Target, a probable nicotinate-nucleotide pyrophosphorylase (carboxylating) from Bacillales: MNRWHLQQQLEGFLIEDIGHQDITSELCLTGHEQGTGRFLAKEDGIFCGVAVLRELARLLEVTFIQQVEDGQAIKRGQVLAEWTGDLRSILSGERVALNLIQRTSGITTLTRSAVDRADGRIRIADTRKTTPGLRMLEKHAVRVGGGFNHRGRLDDAVMIKDNHITAAGSITEAVKRAKRAVGHTTPIEVEVETESEVDEAVKAGVDIIMLDNRTPAEIKQLRQLIPSHITVEISGGITVDTLPDYADSGANVISVGALTHSAPALDISMKIQGGKKDEL

Starting design, a 94-residue minibinder: GDDDDEEDEEEREEQLAMIERIRKAIKRLYKKMIEAGVPPENMLFKLKLMKRLVKFMLKRARRHGGGSEEVIERLEELIELIDKMIDEVEERAQ

Structure prediction before any mutation:
Amino acid sequence: MNRWHLQQQLEGFLIEDIGHQDITSELCLTGHEQGTGRFLAKEDGIFCGVAVLRELARLLEVTFIQQVEDGQAIKRGQVLAEWTGDLRSILSGERVALNLIQRTSGITTLTRSAVDRADGRIRIADTRKTTPGLRMLEKHAVRVGGGFNHRGRLDDAVMIKDNHITAAGSITEAVKRAKRAVGHTTPIEVEVETESEVDEAVKAGVDIIMLDNRTPAEIKQLRQLIPSHITVEISGGITVDTLPDYADSGANVISVGALTHSAPALDISMKIQGGKKDEL
Amino acid sequence: GDDDDEEDEEEREEQLAMIERIRKAIKRLYKKMIEAGVPPENMLFKLKLMKRLVKFMLKRARRHGGGSEEVIERLEELIELIDKMIDEVEERAQ
């Protein structure tokens, strides 16, 4: 995760959130209270949020005390981290901190479940279906869970879909045009549905074949037609619960949009302890 | 260039949009604190915190935002705005 980009995002998130906070607390606090905010798991899961909490603590000028690592299994009631310092500063950052770590931990927890269900037979990858502005954090959470980012060769690939095929007249022609338009090092990926289309894509010399919205039996059958040097990616309607049905299909990668677009937040709270008034 | 130039322009536009949202949030908070009669000390805490955060952004823009004088100018203007708000609050506290 790019620390520079994270710092920039957190600065913006804090200022914007503080600008919209209810001012009632400003009327109730004297401004000198010192204390500790403890981040507590309210359910079992896998934690992701160390960098977020550390950087927010730096921006708020409070002390960060780490209690768990990213990727660590956590239990209800467990202390995950602490912020110690000025209570106004701690409270000013509370909502941003919780919103982000609940979401990243939720994604990480769901990803870990998918990876465990795959049982080492197939790679679990994310997609581009991330929250606008949170892509970096959400993709990081997938990695912490043991998943892969849809990056490098797969994310850099030129994707040929049905509209491109229709415009070119055939898979063969679409691939030919794509190869002329890009360099020899740019992967070409094509989405196909039928045995005929698979055969054509293989003959056209594609690097990646996407099998979208296919059953495990269909994927297993189509996989037999695809040489081992071509990466087979599957997607479409696959959930964590149905994922084991696809793990033995012979595909190389399952892309699961639900890891980032439908992951439930992991329930985490912050509790204040102390609150001794500064005598100044 | 090519891909690098498009990426730099897109990043600059995102930074400018974020700065505008931040400016509006700061103005909204200041107005609400004045209207509600928030004690000057508590207003100064919030304003100084927001100024510190904008200063971090400015330092980053000067070091790594490289070619975007507009981003730097907008952040400098925002700091000046916050400084005016701080001055107004300090005068009211006298």
């Amino acid at each position: 995760m790019n620390r520079w980009h994270l710092q920039q995002q957190l600065e913006g998130f804090l200022i914007e959130d503080i600008g919209h906070q209810d001012i009632t607390s400003e009327l109730c606090l004297t401004g000198h209270e010192q204390g500790t905010g403890r981040f507590l798991a309210k359910e079992d899961g896998i934690f992701c949020g160390v960098a977020v909490l550390r950087e927010l603590a730096r921006l708020l000028e409070v002390t960060f005390i780490q209690q768990v690592e990213d990727g660590q299994a956590i239990k209800r009631g467990q202390v995950l981290a602490e912020w110690t310092g000025d209570l106004r500063s701690i409270l000013s950052g509370e909502r941003v901190a919780l919103n982000l770590i609940q979401r990243t931990s939720g994604i990480t927890t769901l990803t870990r479940s998918a990876v465990d269900r795959a049982d080492g037979r197939i790679r679990i990858a994310d997609t581009r279906k991330t929250t606008p502005g949170l892509r970096m954090l959400e993709k990081h959470a997938v990695r912490v869970g043991g998943g892969f980012n849809h990056r490098g060769r797969l994310d850099d690939a030129v994707m040929i879909k049905d509209n491109h095929i229709t415009a070119a007249g055939s898979i063969t022609e679409a691939v030919k045009r794509a190869k002329r338009a890009v360099g020899h090092t740019t992967p070409i990926e094509v989405e196909v549905e039928t045995e005929s289309e698979v055969d054509e894509a293989v003959k056209a010399g594609v690097d990646i074949i996407m099998l979208d919205n296919r059953t495990p039996a269909e994927i297993k059958q189509l996989r037999q037609l695809i040489p081992s040097h071509i990466t087979v990616e599957i997607s479409g309607g696959i959930t964590v619960d149905t994922l084991p049905d696809y793990a033995d299909s012979g595909a190389n990668v399952i892309s699961v949009g639900a890891l980032t677009h439908s992951a439930p937040a992991l329930d985490i709270s912050m509790k204040i302890q102390g609150g001794k008034k500064d005598e100044l | 260039g090519d891909d690098d130039d498009e990426e730099d322009e897109e990043e600059r536009e995102e930074q400018l949009a974020m700065i505008e949202r931040i400016r509006k949030a700061i103005k909204r908070l200041y107005k609400k604190m004045i209207e509600a009669g928030v004690p000057p000390e508590n207003m100064l805490f919030k304003l100084k915190l927001m100024k510190r955060l904008v200063k971090f952004m400015l330092k980053r823009a000067r070091r790594h935002g490289g070619g975007s004088e507009e981003v730097i100018e907008r952040l400098e203007e925002l700091i000046e705005l916050i400084d005016k708000m701080i001055d107004e609050v300090e005068e009211r506290a006298q």

The site is mostly helical. Target L14, I15, I18 and L59 form a hydrophobic centre, with target W4, Q7, Q8 and E11 at one end and target I23, E26 and R88 at the other. The binder covers it with its first two helices and adjoining loops. All structures and binding effects here come from computation, not measurement.

Round 1 changes the binder from A to T at position 25, E to D at 41 and F to H at 56. Originally, the alanine grazes target I15 and G19, the glutamate grazes target R88, and the phenylalanine rests on target E11 and L59. The variant is a better predicted binder and becomes the reference, the best design so far, on which further replacements are made. Histidine keeps the ring's contacts, while aspartate forms a salt bridge with target R88. The shorter acid may place its charge better, though its contribution is not isolated.

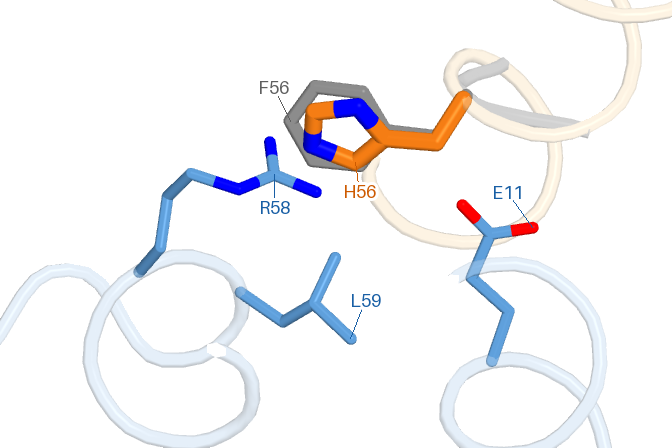
F to H at binder position 56, with the old side chain gray, the new one orange, and target E11, R58 and L59 blue. Each close-up shows one of several predicted models, with close polar atoms joined by dashes; some don't hold up in repeat predictions, and the text doesn't count them.

Round 2 tries R to F at position 28, V to H at 38, D to N at 41 and M to N at 57. The old residues meet target H20 (faintly), I23, R88 and E11, respectively. A large predicted loss follows. Binder N57 hydrogen-bonds to target E11, but neutral N41 gives up the salt bridge, a plausible cost.

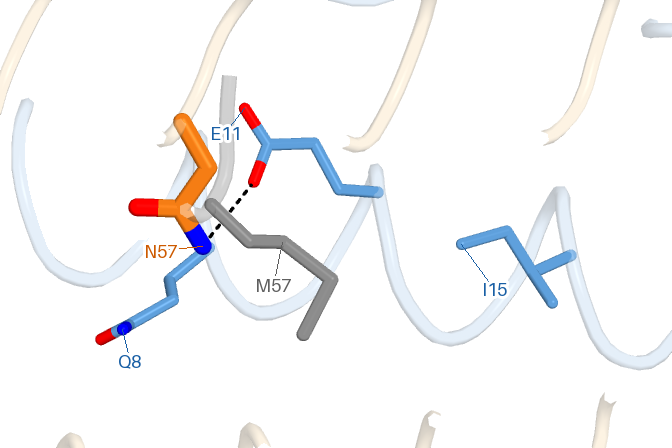
M to N at position 57, beside target Q8, E11 and I15.

Round 3 makes P to L at position 39, N to Y at 42 and R to V at 60. The proline touches target L27, and the asparagine bonds to the backbone of target E26. The arginine lies along target W4, Q7 and Q8 and pairs with target E11. This is a much poorer predicted binder. The L27 contact and backbone bond vanish, and valine reaches only target W4, so both ends of the interface probably suffer.

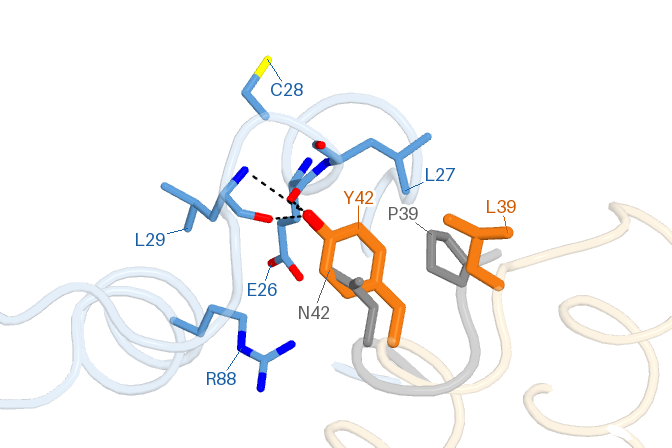
N to Y at position 42 and P to L at 39, near target E26, L27 and R88.

Round 4 combines L to N at position 29, F to L at 45, L to A at 53 and R to M at 60. Binder L29 covers target G19, F45 covers target R88 and S89, L53 covers target L14, I15 and L59, and R60 pairs with target E11. The predicted loss is large. No reliable bound arrangement emerges, so lost hydrophobic packing and charge pairing are only suspected causes.

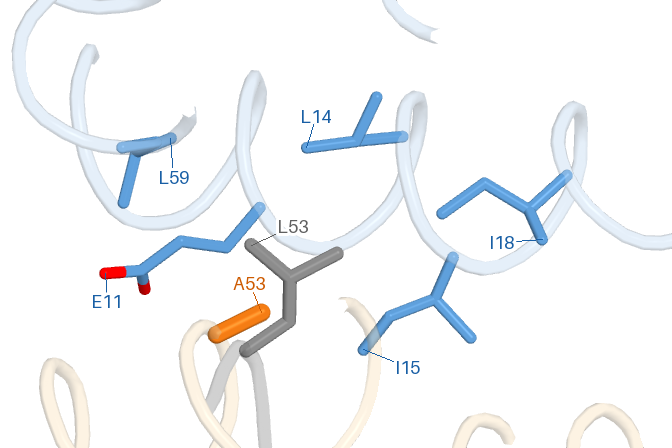
L to A at position 53, with target L14, I15 and L59.

Round 5 brings M to Y at position 33, R to M at 52 and R to Q at 60. The methionine brushes target I23, the arginines pair with target E61 and E11, and binder R52 also bonds to the backbone of target L59. Predicted binding falls steeply. Binder M52 and Q60 still touch target E61 and W4, but packing apparently cannot replace the polar links.

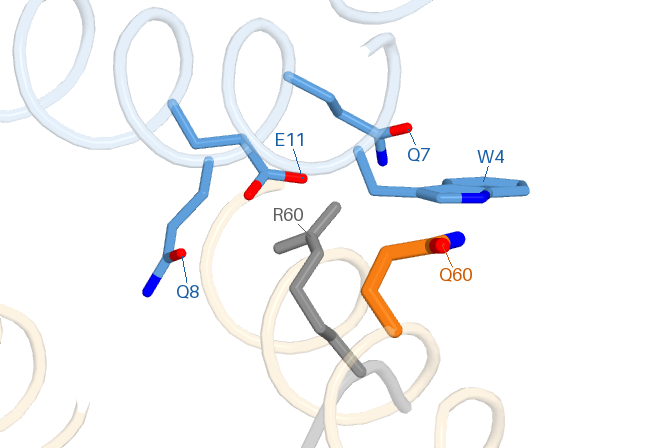
R to Q at position 60, with target W4, Q7, Q8 and E11.

Round 6 tests I to L at position 22, D to H at 41 and R to V at 60, where the reference touches target I15 and pairs with target R88 and E11. The result is a far poorer predicted binder. Leucine extends to target G12 and E16, and histidine bonds to the backbone of target T30, but the missing salt bridges likely matter more.

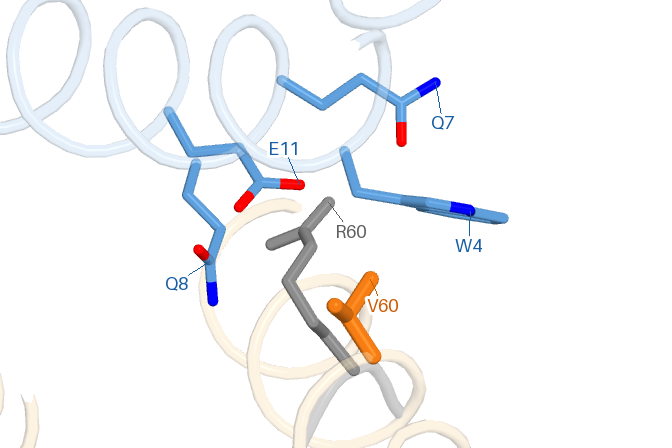
R to V at position 60, with target W4, Q7, Q8 and E11.

In round 7 the replacements are N to D at position 42, M to F at 50, V to A at 54 and V to P at 71. Binder N42 bonds to target E26, M50 sits on target I15 and I18, V54 skims target I15, and V71 has no lasting partner. The outcome is a predicted loss. Aspartate pairs with target R88 and phenylalanine keeps methionine's partners, so these contacts explain little. Proline may disturb the binder's third helix.

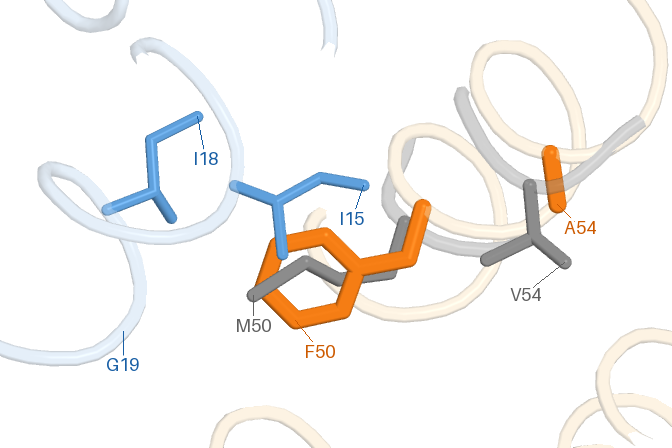
M to F at position 50 and V to A at 54, near target I15, I18 and G19.

Round 8 introduces E to L at position 7, F to Y at 45, L to M at 49 and M to F at 50. Binder E7 has no stable contact, F45 meets target R88 and S89, L49 meets target I18 and L60, and M50 meets target I15 and I18. The variant is a much poorer predicted binder. Tyrosine hydrogen-bonds to target S89, but binder M49 shifts to target S92, perhaps loosening the hydrophobic centre. The salt bridge to target R88 also goes.

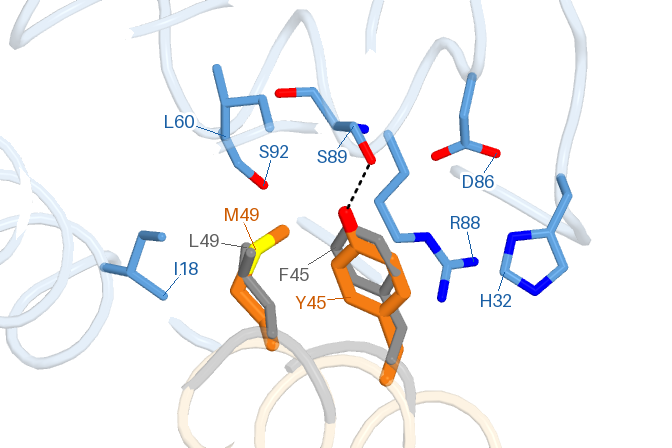
F to Y at position 45 and L to M at 49, among target I18, L60, R88, S89 and S92.

Round 9 takes V to L at position 38, L to H at 53 and R to N at 60, residues that contact target I23, the hydrophobic centre and target E11, respectively. A large predicted loss results. Histidine bonds to target E11 but leaves target L59, and asparagine cannot form a salt bridge. A polar ring probably suits the centre poorly.

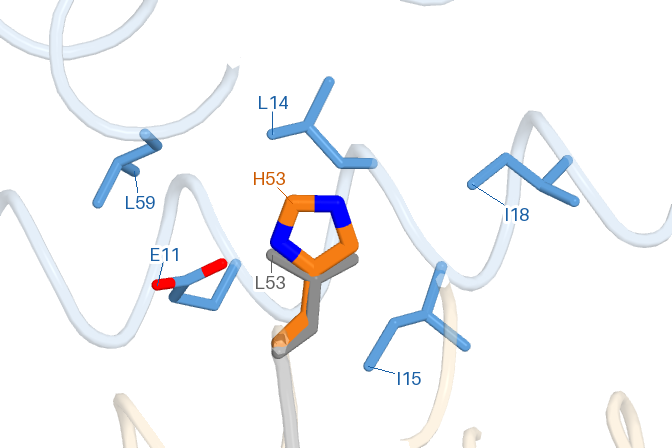
L to H at position 53, with target E11, L14, I15 and L59.

Round 10 applies V to G at position 38, V to F at 54 and H to K at 56. The valines touch target I23 and, lightly, I15, while the histidine rests on target E11 and L59. Predicted binding is much poorer. Phenylalanine settles against target I15, but glycine loses target I23, lysine loses target E11, and the bridge to target R88 breaks. Together these may outweigh the added packing.

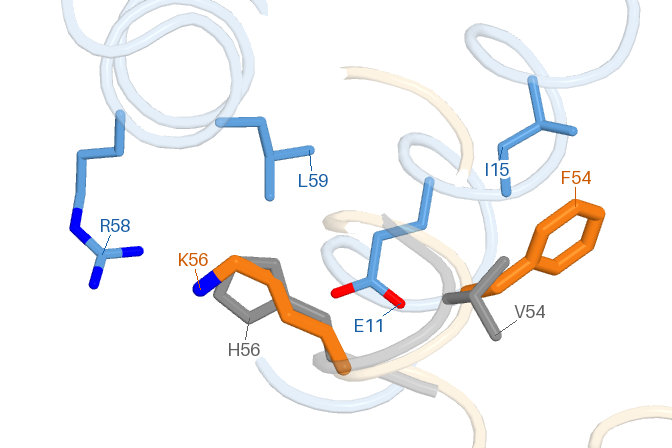
H to K at position 56 and V to F at 54, near target E11, I15, R58 and L59.

Round 11 tries M to Q at position 33, F to M at 45, M to Q at 57 and R to S at 60. The first brushes target I23, the second covers target R88 and S89, and the other two meet target E11. The predicted loss is large. Binder Q57 hydrogen-bonds to target Q8 and E11, but serine seems too short to take over from arginine, and the bridge to target R88 disappears.

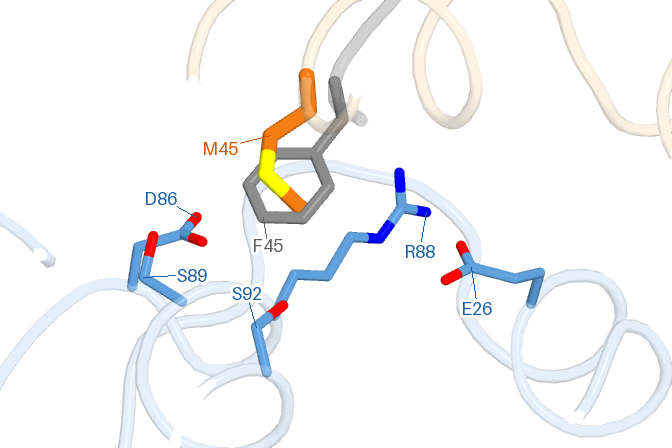
F to M at position 45, with target R88, S89 and S92.

Round 12 makes R to L at position 28, P to Q at 39 and F to L at 45, whose partners are target H20 (marginally), L27, and R88 with S89. This gives a far poorer predicted binder. Of those contacts, only packing on target R88 survives, and binder D41 loses its salt bridge. The rigid proline and aromatic ring may help position that acid.

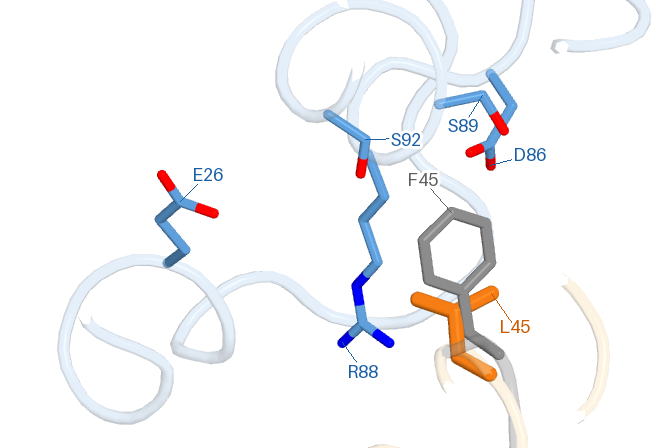
F to L at position 45, with target R88, S89 and S92.

Round 13 combines L to Y at position 29, R to M at 52 and H to R at 56. The leucine covers target G19, the arginine bonds to target L59 and E61, and the histidine meets target E11 and L59. There is a large predicted loss. Tyrosine adds contacts with target I18 and I23, but methionine hardly engages, and binder R56 approaches target R58, where like charges probably repel.

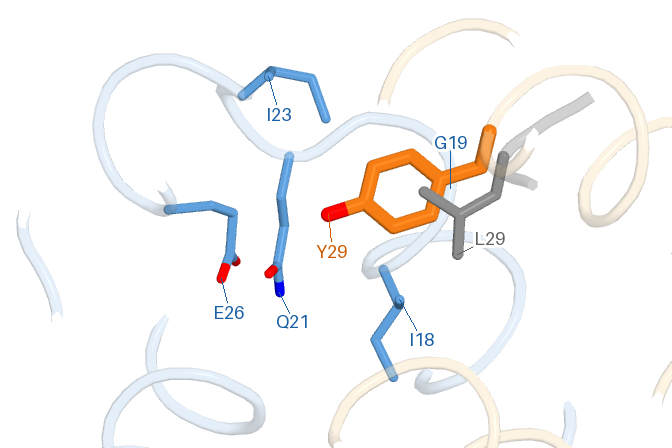
L to Y at position 29, beside target I18, G19 and I23.

Round 14 tests E to Q at position 11, K to R at 32, R to Q at 52 and R to E at 74. Binder E11 and R74 lack stable partners, K32 grazes target I23, and R52 bonds to target L59 and E61. The result is a predicted gain, and this design becomes the reference. Binder Q11 rests on target W4, R32 hydrogen-bonds to the backbone of target G19 and Q21, and Q52 to that of target L59 and L60. Binder H56 also gains a bond to target E61. This network may more than repay the salt bridge lost at 52, though no single replacement can be credited.

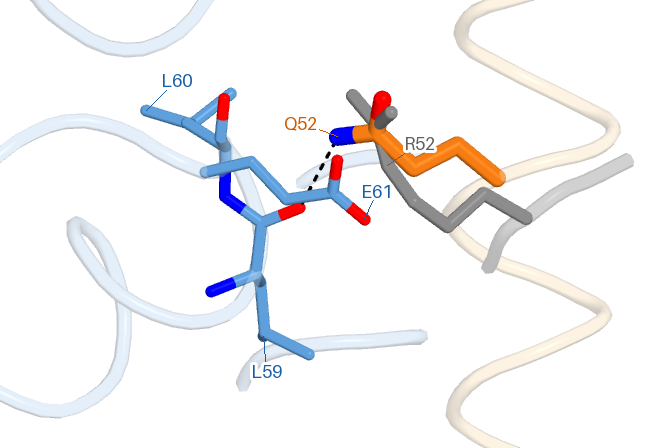
R to Q at position 52, with target L59, L60 and E61.

Round 15 introduces L to F at position 29, P to V at 39, K to R at 46 and L to N at 53. The old residues contact, in order, target G19, L27, Q21 with E26, and the hydrophobic centre. Predicted binding drops sharply. The complex cannot be modelled with confidence, so contacts offer no explanation, although burying asparagine could be costly.

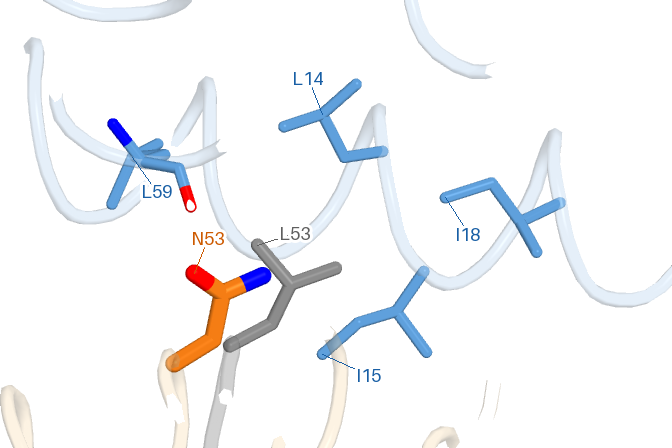
L to N at position 53, overlaid on the earlier design's pose, with target L14, I15, I18 and L59.

Round 16 brings Q to M at position 15, R to E at 28, L to S at 29 and Q to K at 52. These residues meet target W4, H20 (weakly), G19 and the backbone of L59 and L60, respectively. The variant is a poorer predicted binder. Methionine moves to target Q8, and lysine restores a salt bridge to target E61 but lacks the backbone bonds, suggesting that those matter more than charge here.

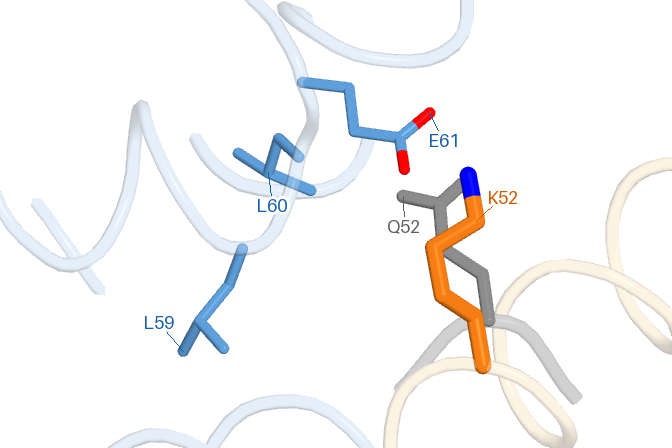
Q to K at position 52, with target L59, L60 and E61.

Round 17 makes Q to N at position 15, L to V at 29 and L to Q at 53, where the reference touches target W4, G19 and the hydrophobic centre. The predicted loss is large. Binder positions 11 and 15 both leave target W4. Binder Q53 bonds to the backbone of target L59, but its polar amide is probably ill suited beside target L14 and I15.

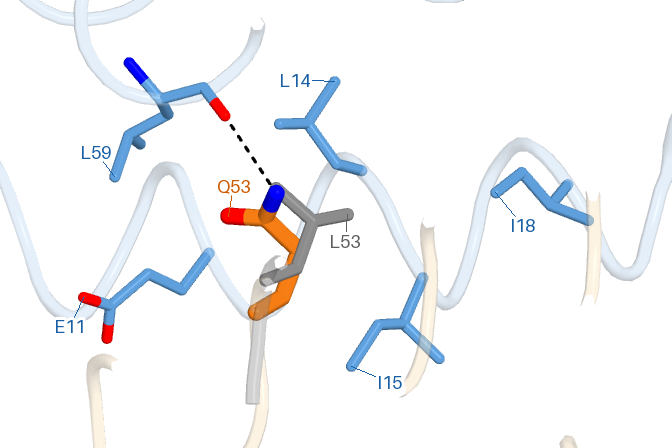
L to Q at position 53, with target L14, I15 and L59.

The best predicted binder overall is the round 14 design, which carries the replacements from rounds 1 and 14: GDDDDEEDEEQREEQLAMIERIRKTIKRLYKRMIEAGVPPDNMLFKLKLMKQLVKHMLKRARRHGGGSEEVIEELEELIELIDKMIDEVEERAQ

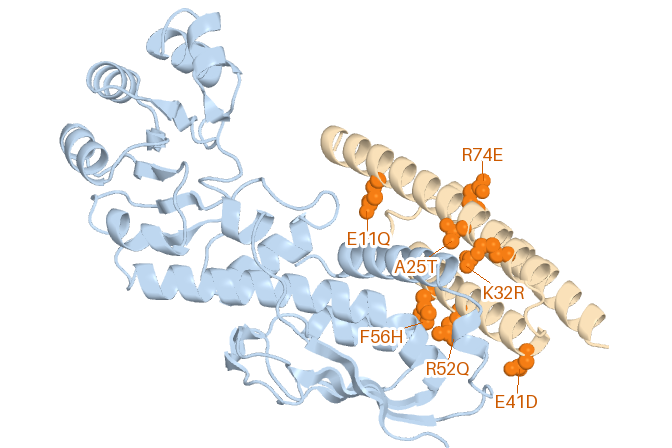
The final complex, with the target pale blue, the binder pale orange, and side chains that differ from the start as orange spheres.

Because replacements always come in groups, preferences at single positions are inferences. At the centre, the predictions favor leucine at binder position 53, supported by hydrophobic side chains at 22, 49 and 50 against target I15 and I18. Around it, they favor complementary charges: arginine at 60 for target E11, lysine at 46 for target E26 and aspartate at 41 for target R88, with proline at 39 and phenylalanine at 45 nearby. They also favor side chains that bond to the target's backbone, as arginine at 32 and glutamine at 52 do, along with histidine at 56. They disfavor a small or polar residue at 53, a shorter neutral one at 60, loss of the acid at 41, and lysine or arginine at 56 near target R58.